The starting design is a 125-residue nanobody modelled against a DUF3194 domain-containing protein from an unclassified Rathayibacter. Both the structures and the binding outcomes here come from computation, and none has been measured. Numbering runs sequentially along each chain.

Target: MQQMTHASATFTTTDEVCAALLAFVGSIDAGGPSESVAVPALRVDGQAMKVRMTLNADSAFVVVPVDADPQDENALAAASALAVDELRGRTENHR

Starting nanobody: QVQLQESGGGLVQAGGSLRLSCAASGRTFSIFQMGWFRKAPGKEREFVAAISLSSGRTYYADSVKGRFAFSRDNAKNTVYLQMNSLKPEDTAVYYCVAIEQVRDSPLVDRLKYYWGQGTQVTVSS

In silico complex, binder last:
Amino acid sequence: MQQMTHASATFTTTDEVCAALLAFVGSIDAGGPSESVAVPALRVDGQAMKVRMTLNADSAFVVVPVDADPQDENALAAASALAVDELRGRTENHR
Amino acid sequence: QVQLQESGGGLVQAGGSLRLSCAASGRTFSIFQMGWFRKAPGKEREFVAAISLSSGRTYYADSVKGRFAFSRDNAKNTVYLQMNSLKPEDTAVYYCVAIEQVRDSPLVDRLKYYWGQGTQVTVSS
């Protein structure tokens, strides 16, 4: 799993969501409109959630790998699959 | 607040097919994301497939892509998992899950999971 920080907010998500989110941000046109995303994440107490954020071509993340608890990965698995597919589709639409 | 009932499990030979059903009751069906998970003996529970009931988009674990098809019937509040080309490795208890997004704050939705009881699928060689 990956710990990601954006705009002073820190959250932990799956490797697949992290990769898809970074690819999505890299696909946003410079000077284009900001885009909202919802990202599946774990709170520090292990509660599964979605975090909403607004991104543009200048958005940046700090990414730190963290050890995965199998129960935590399962808690996000369905939401992660849906988020990855959505982010990949939006990335393709930027071409 | 939502109850899920799986059905359609059983014993089947390798290469065979089964169709699992998951009926939901209690709350509005269209606001959930739905998924299937499975647990084999000695293994952790693993993701199989998910569907967004608002968009109808489906997603699969790599181990089942091309063999399993997830679909829905909104009129019956039911989702289905068509399982084709079954392998002994698919032997597991299959669980239906409903996932609700509950507003926690303006920027955060909490994910609440509702699990079914499970249905056994056994694939013999």

The nanobody's CDR3 runs along a target strand, pairing backbone to backbone with A48, K50 and R52. Its framework residues F37 and F47, with help from CDR1 and CDR2, cover a helical patch made of target A77, A78, A81 and L82, while binder R57 forms a salt bridge with target D85. Each step below is compared with the parent, meaning the best design so far.

The first swap is I to V at position 99, and predicted binding is weaker. This CDR3 residue only grazes target A78, yet with valine the complex has no reliable pose. So light a contact doesn't explain the result, though the extra carbon may help support the loop.

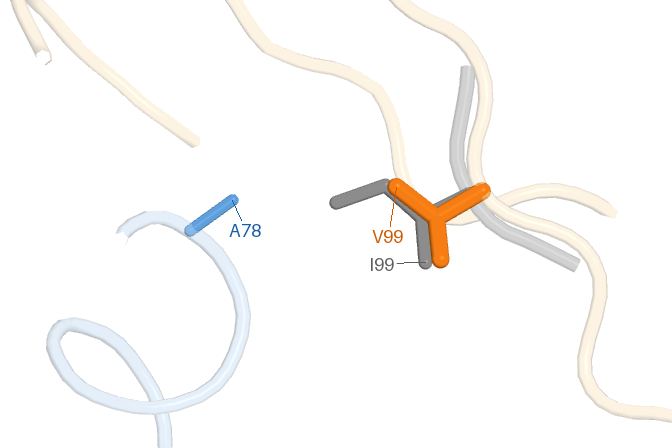
I to V at position 99 near target A78, with the old side chain gray, the new one orange and target residues blue. The close-ups each come from a single predicted structure, whose polar contacts are dashed; the text goes by what most predictions agree on, which may be fewer bonds.

Changing D to G at position 109 comes out behind in the prediction. In the parent, this CDR3 aspartate pairs with the backbone of target K50 and forms a salt bridge with R52. The variant can't be placed with confidence, plausibly because glycine both removes the charge and loosens the paired segment.

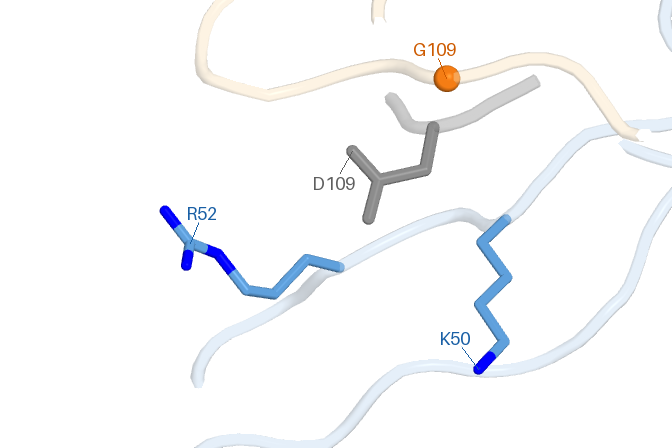
D to G at position 109, with target K50 and R52.

With Q to D at position 101, also in CDR3, predicted affinity rises. The glutamine hydrogen-bonds to target K50 and packs against it. Aspartate keeps the packing and makes a salt bridge, which should suit a positive lysine. Binder Y59 also picks up a hydrogen bond to target D85. D101 goes into the parent.

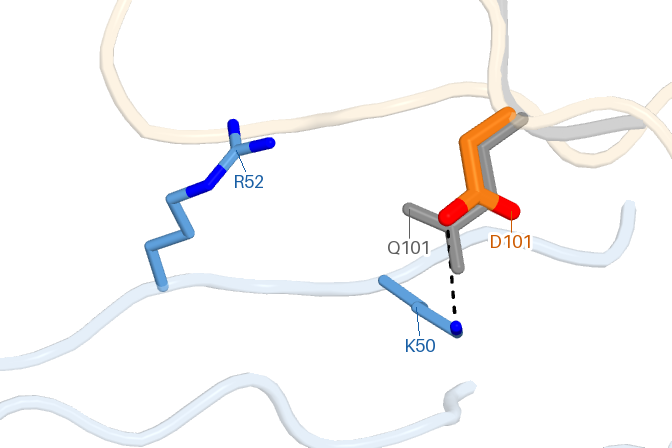
Q to D at position 101, with target K50 and R52.

Swapping Y to W at position 113 is predicted to weaken binding sharply. This CDR3 tyrosine hydrogen-bonds to the backbone of target A75, and no dependable pose emerges with tryptophan. The larger ring lacks the hydroxyl and probably can't reproduce that geometry.

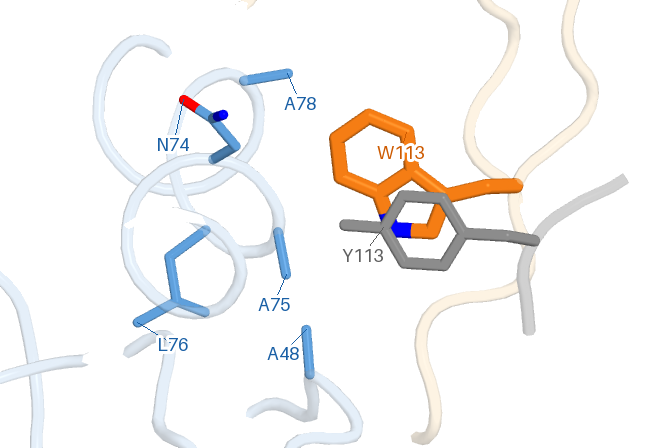
Y to W at position 113, with target A48, N74, A75, L76 and A78.

Next is Q to E at position 33, in CDR1, and predicted binding is stronger. Glutamate lies against target L82 as glutamine did, and adds a salt bridge to K50, so that lysine seems to welcome acid from CDR1 as well as CDR3. The gain comes even though binder Y59 loses its hydrogen bond to target D85 and its packing on L82 and D85. E33 is kept.

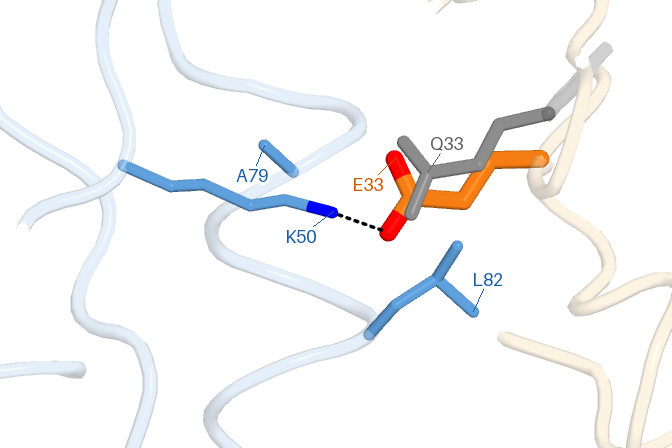
Q to E at position 33, with target K50, A79 and L82.

Two CDR3 swaps together, D to R at position 104 and L to S at position 107, make predicted affinity fall. D104 just brushes target M49, and arginine finds no lasting contact. S107 retains the backbone bond to target R52, but binder L111 loses its bond to Q47. Extra positive charge near a basic strand may hurt, although this step can't separate the two swaps.

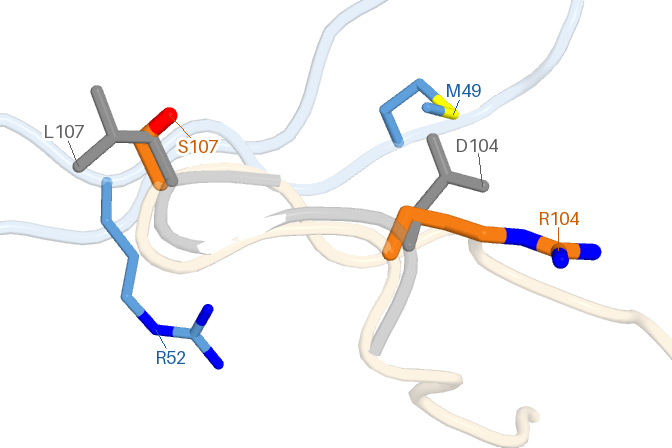
D to R at position 104 and L to S at position 107, with target M49 and R52.

Taken alone, L to Y at position 107 leaves predicted binding about the same. Both residues hold target R52 through the backbone, which suggests the side chain matters little here. The parent keeps its leucine.

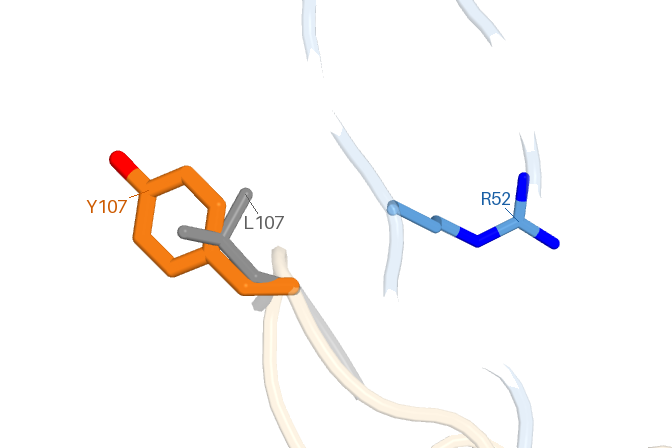
L to Y at position 107, with target R52.

Combining S to R at position 105 with L to F at position 111 comes out far behind in the prediction. S105 has no persistent target contact, whereas L111 makes backbone hydrogen bonds to target Q47 and A48 and nestles against A48, M49 and K50. The variant's pose is uncertain, and either CDR3 swap could be responsible.

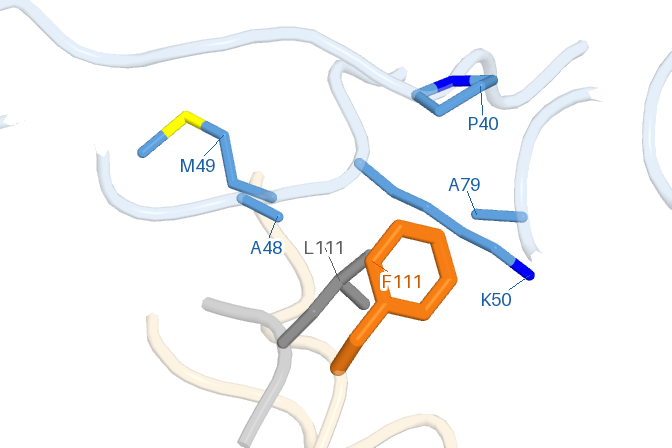
L to F at position 111, with target P40, A48, M49, K50 and A79.

For L to S at position 111 together with Y to G at position 113, predicted binding is much weaker. The pair removes both the leucine that rests on the target strand and the hydroxyl that reaches target A75. No trustworthy pose remains, and the loss can't be divided between them.

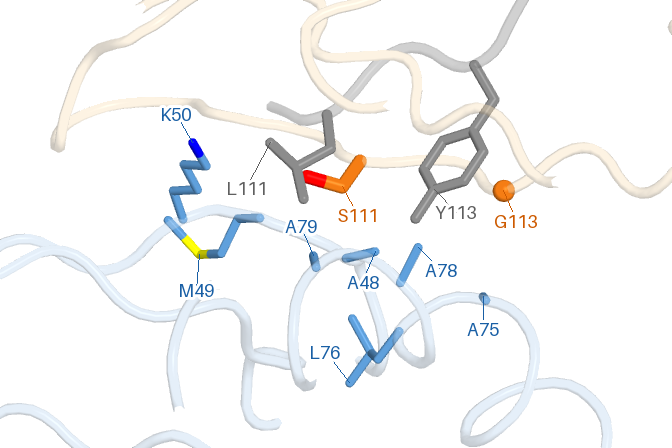
L to S at position 111 and Y to G at position 113, with target A48, M49, K50, A75, L76, A78 and A79.

On its own, L to F at position 111 makes predicted affinity fall steeply, again without a settled pose. This swap is therefore enough to cause a large loss without R105. Phenylalanine is hydrophobic too, so the spot against target A48, M49 and K50 appears to need leucine's size and shape.

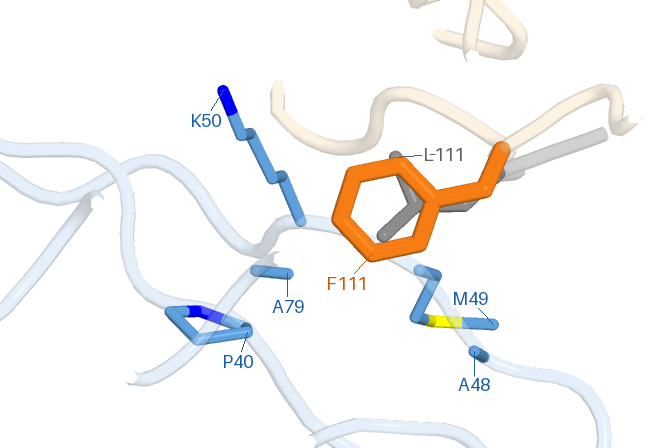
L to F at position 111, with target P40, A48, M49, K50 and A79.

Over in CDR2, Y to W at position 59 is predicted to weaken binding. The parent's tyrosine sits on target A81, and tryptophan extends that contact to D85. It makes no hydrogen bond there, and crowding a carboxylate with a mostly nonpolar ring may cost more than the packing returns.

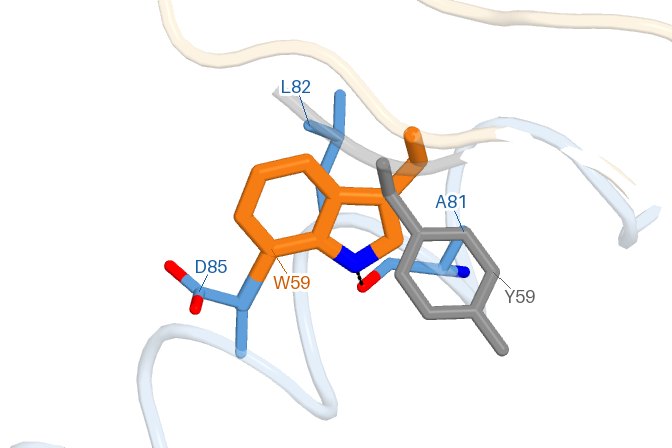
Y to W at position 59, with target A81, L82 and D85.

Going from Y to Q at position 59 comes out far ahead in the prediction. Glutamine keeps the contact with target A81, adds packing on L82 and D85, and hydrogen-bonds to D85. A slim, flexible side chain with a polar tip seems to fit this part of the helix better than either ring. Q59 joins the parent.

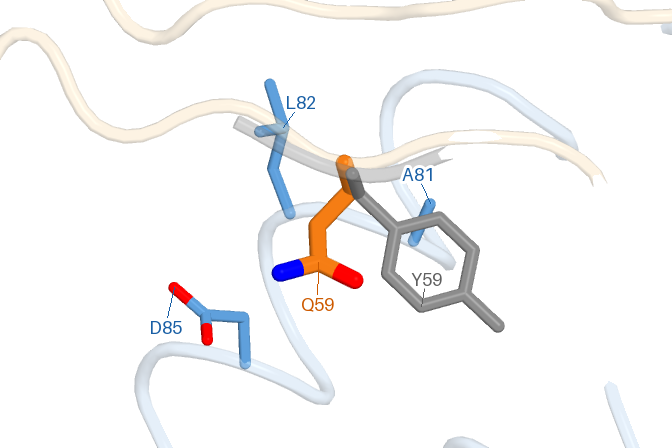
Y to Q at position 59, with target A81, L82 and D85.

Back in CDR3, R to W at position 103 makes little difference to predicted affinity. The arginine sits close to target R52, a like charge. Tryptophan removes that pairing but hardly reaches R52, while binder S105 gains a backbone hydrogen bond to it. The apparent repulsion may cost little, and R103 stays.

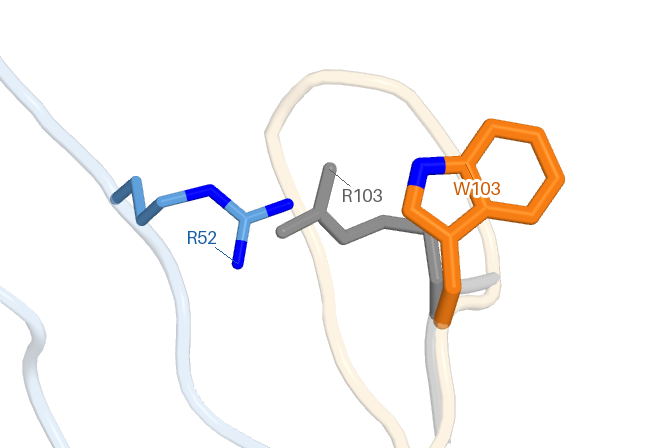
R to W at position 103, with target R52.

With S to K at position 52, in the binder's CDR2, predicted binding holds roughly level. Serine only skims target L82. Lysine packs against it and forms a salt bridge with target E86, but also brings positive charge near target K50. These effects may cancel, and the swap is not kept.

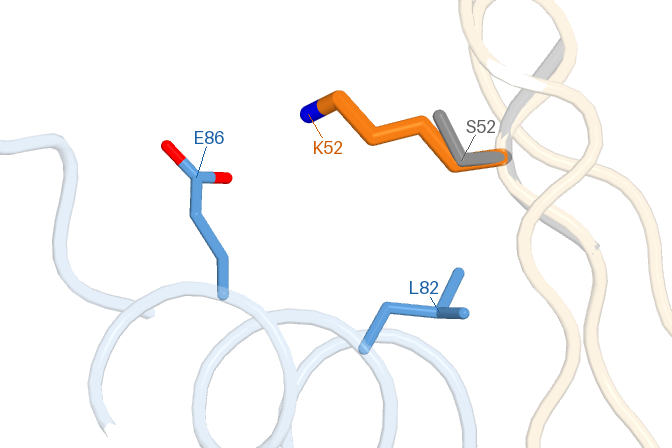
S to K at binder position 52, with target L82 and E86.

Changing L to K at position 111 is predicted to weaken binding greatly. Leucine's contacts along target Q47 to K50 vanish, and lysine makes no stable ones of its own. Binder E33 also loses its salt bridge to target K50, and binder R45 its backbone bond to N74. A charged side chain in this snug spot seems to dislodge the wider interface.

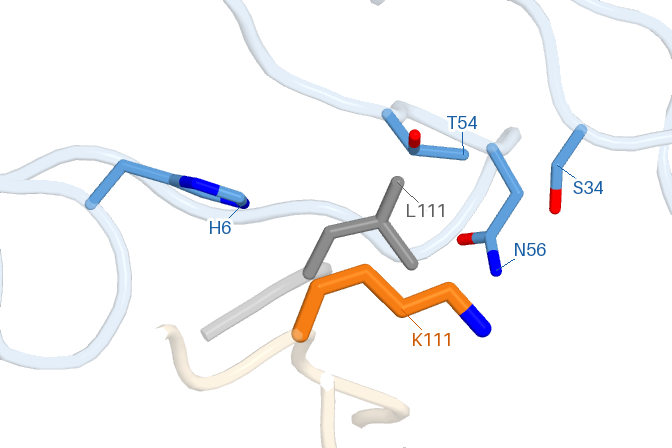
L to K at position 111, with the old binder laid onto the new pose and target H6, S34, T54 and N56 drawn.

With L to Q at position 107 and R to I at position 110, predicted affinity rises. Q107 preserves the backbone bond to target R52. R110 packs on target Q47 and M49, while isoleucine touches only Q47. Elsewhere, binder R103 now packs against target R52, and S105 gains a backbone bond to it. Shedding a positive charge or adding a strand-friendly isoleucine could help, but neither swap is isolated. Both are kept.

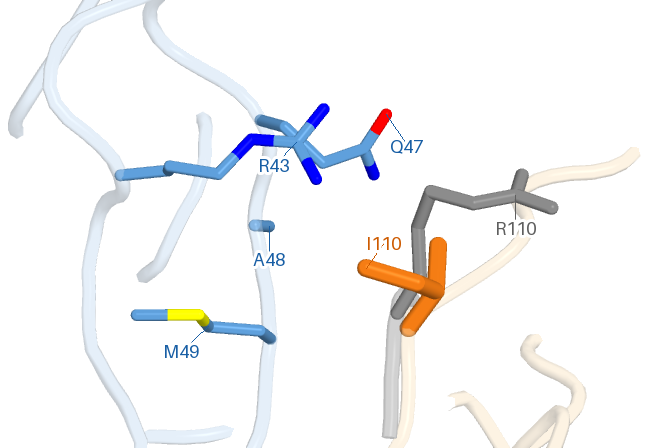
R to I at position 110, with target R43, Q47, A48 and M49.

That design is the best overall, carrying E33, Q59, D101, Q107 and I110. Its predicted binding is much stronger than the starting design's, and its interface is modelled with confidence.

Final nanobody: QVQLQESGGGLVQAGGSLRLSCAASGRTFSIFEMGWFRKAPGKEREFVAAISLSSGRTQYADSVKGRFAFSRDNAKNTVYLQMNSLKPEDTAVYYCVAIEDVRDSPQVDILKYYWGQGTQVTVSS

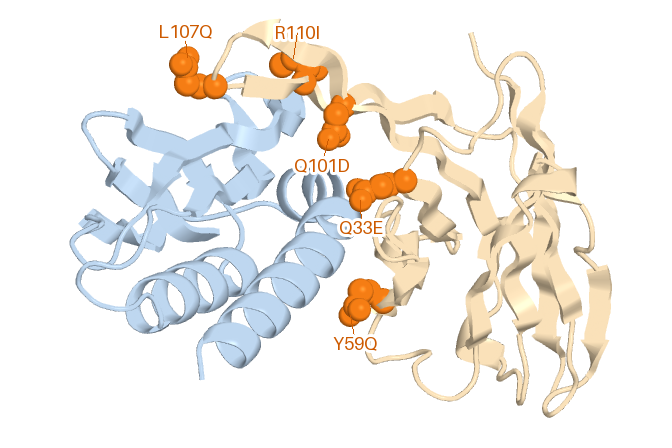
The final complex, with the target pale blue, the binder pale orange and the side chains that differ from the start as orange spheres.

For this target, the predictions favor a CDR3 that pairs with the A48 to R52 strand through binder positions 107, 109 and 111. They favor leucine at 111, tyrosine at 113 to reach target A75, and isoleucine over valine at 99. Acidic side chains suit the strand's positive charges, with binder E33 and D101 meeting target K50 and binder D109 meeting R52. On the helix, they favor a slender hydrogen-bond donor at binder position 59 for target D85. Binder F37, F47, A50 and R57 also contact that helix, though they were never varied.

Positions 52, 103 and 107 of the binder look more tolerant, and Q107 and I110 are supported only as a pair. The swaps to avoid, going by the predictions, are phenylalanine or lysine at 111, tryptophan at 59 or 113, glycine at 109, and stripping the large side chains from 111 and 113 together.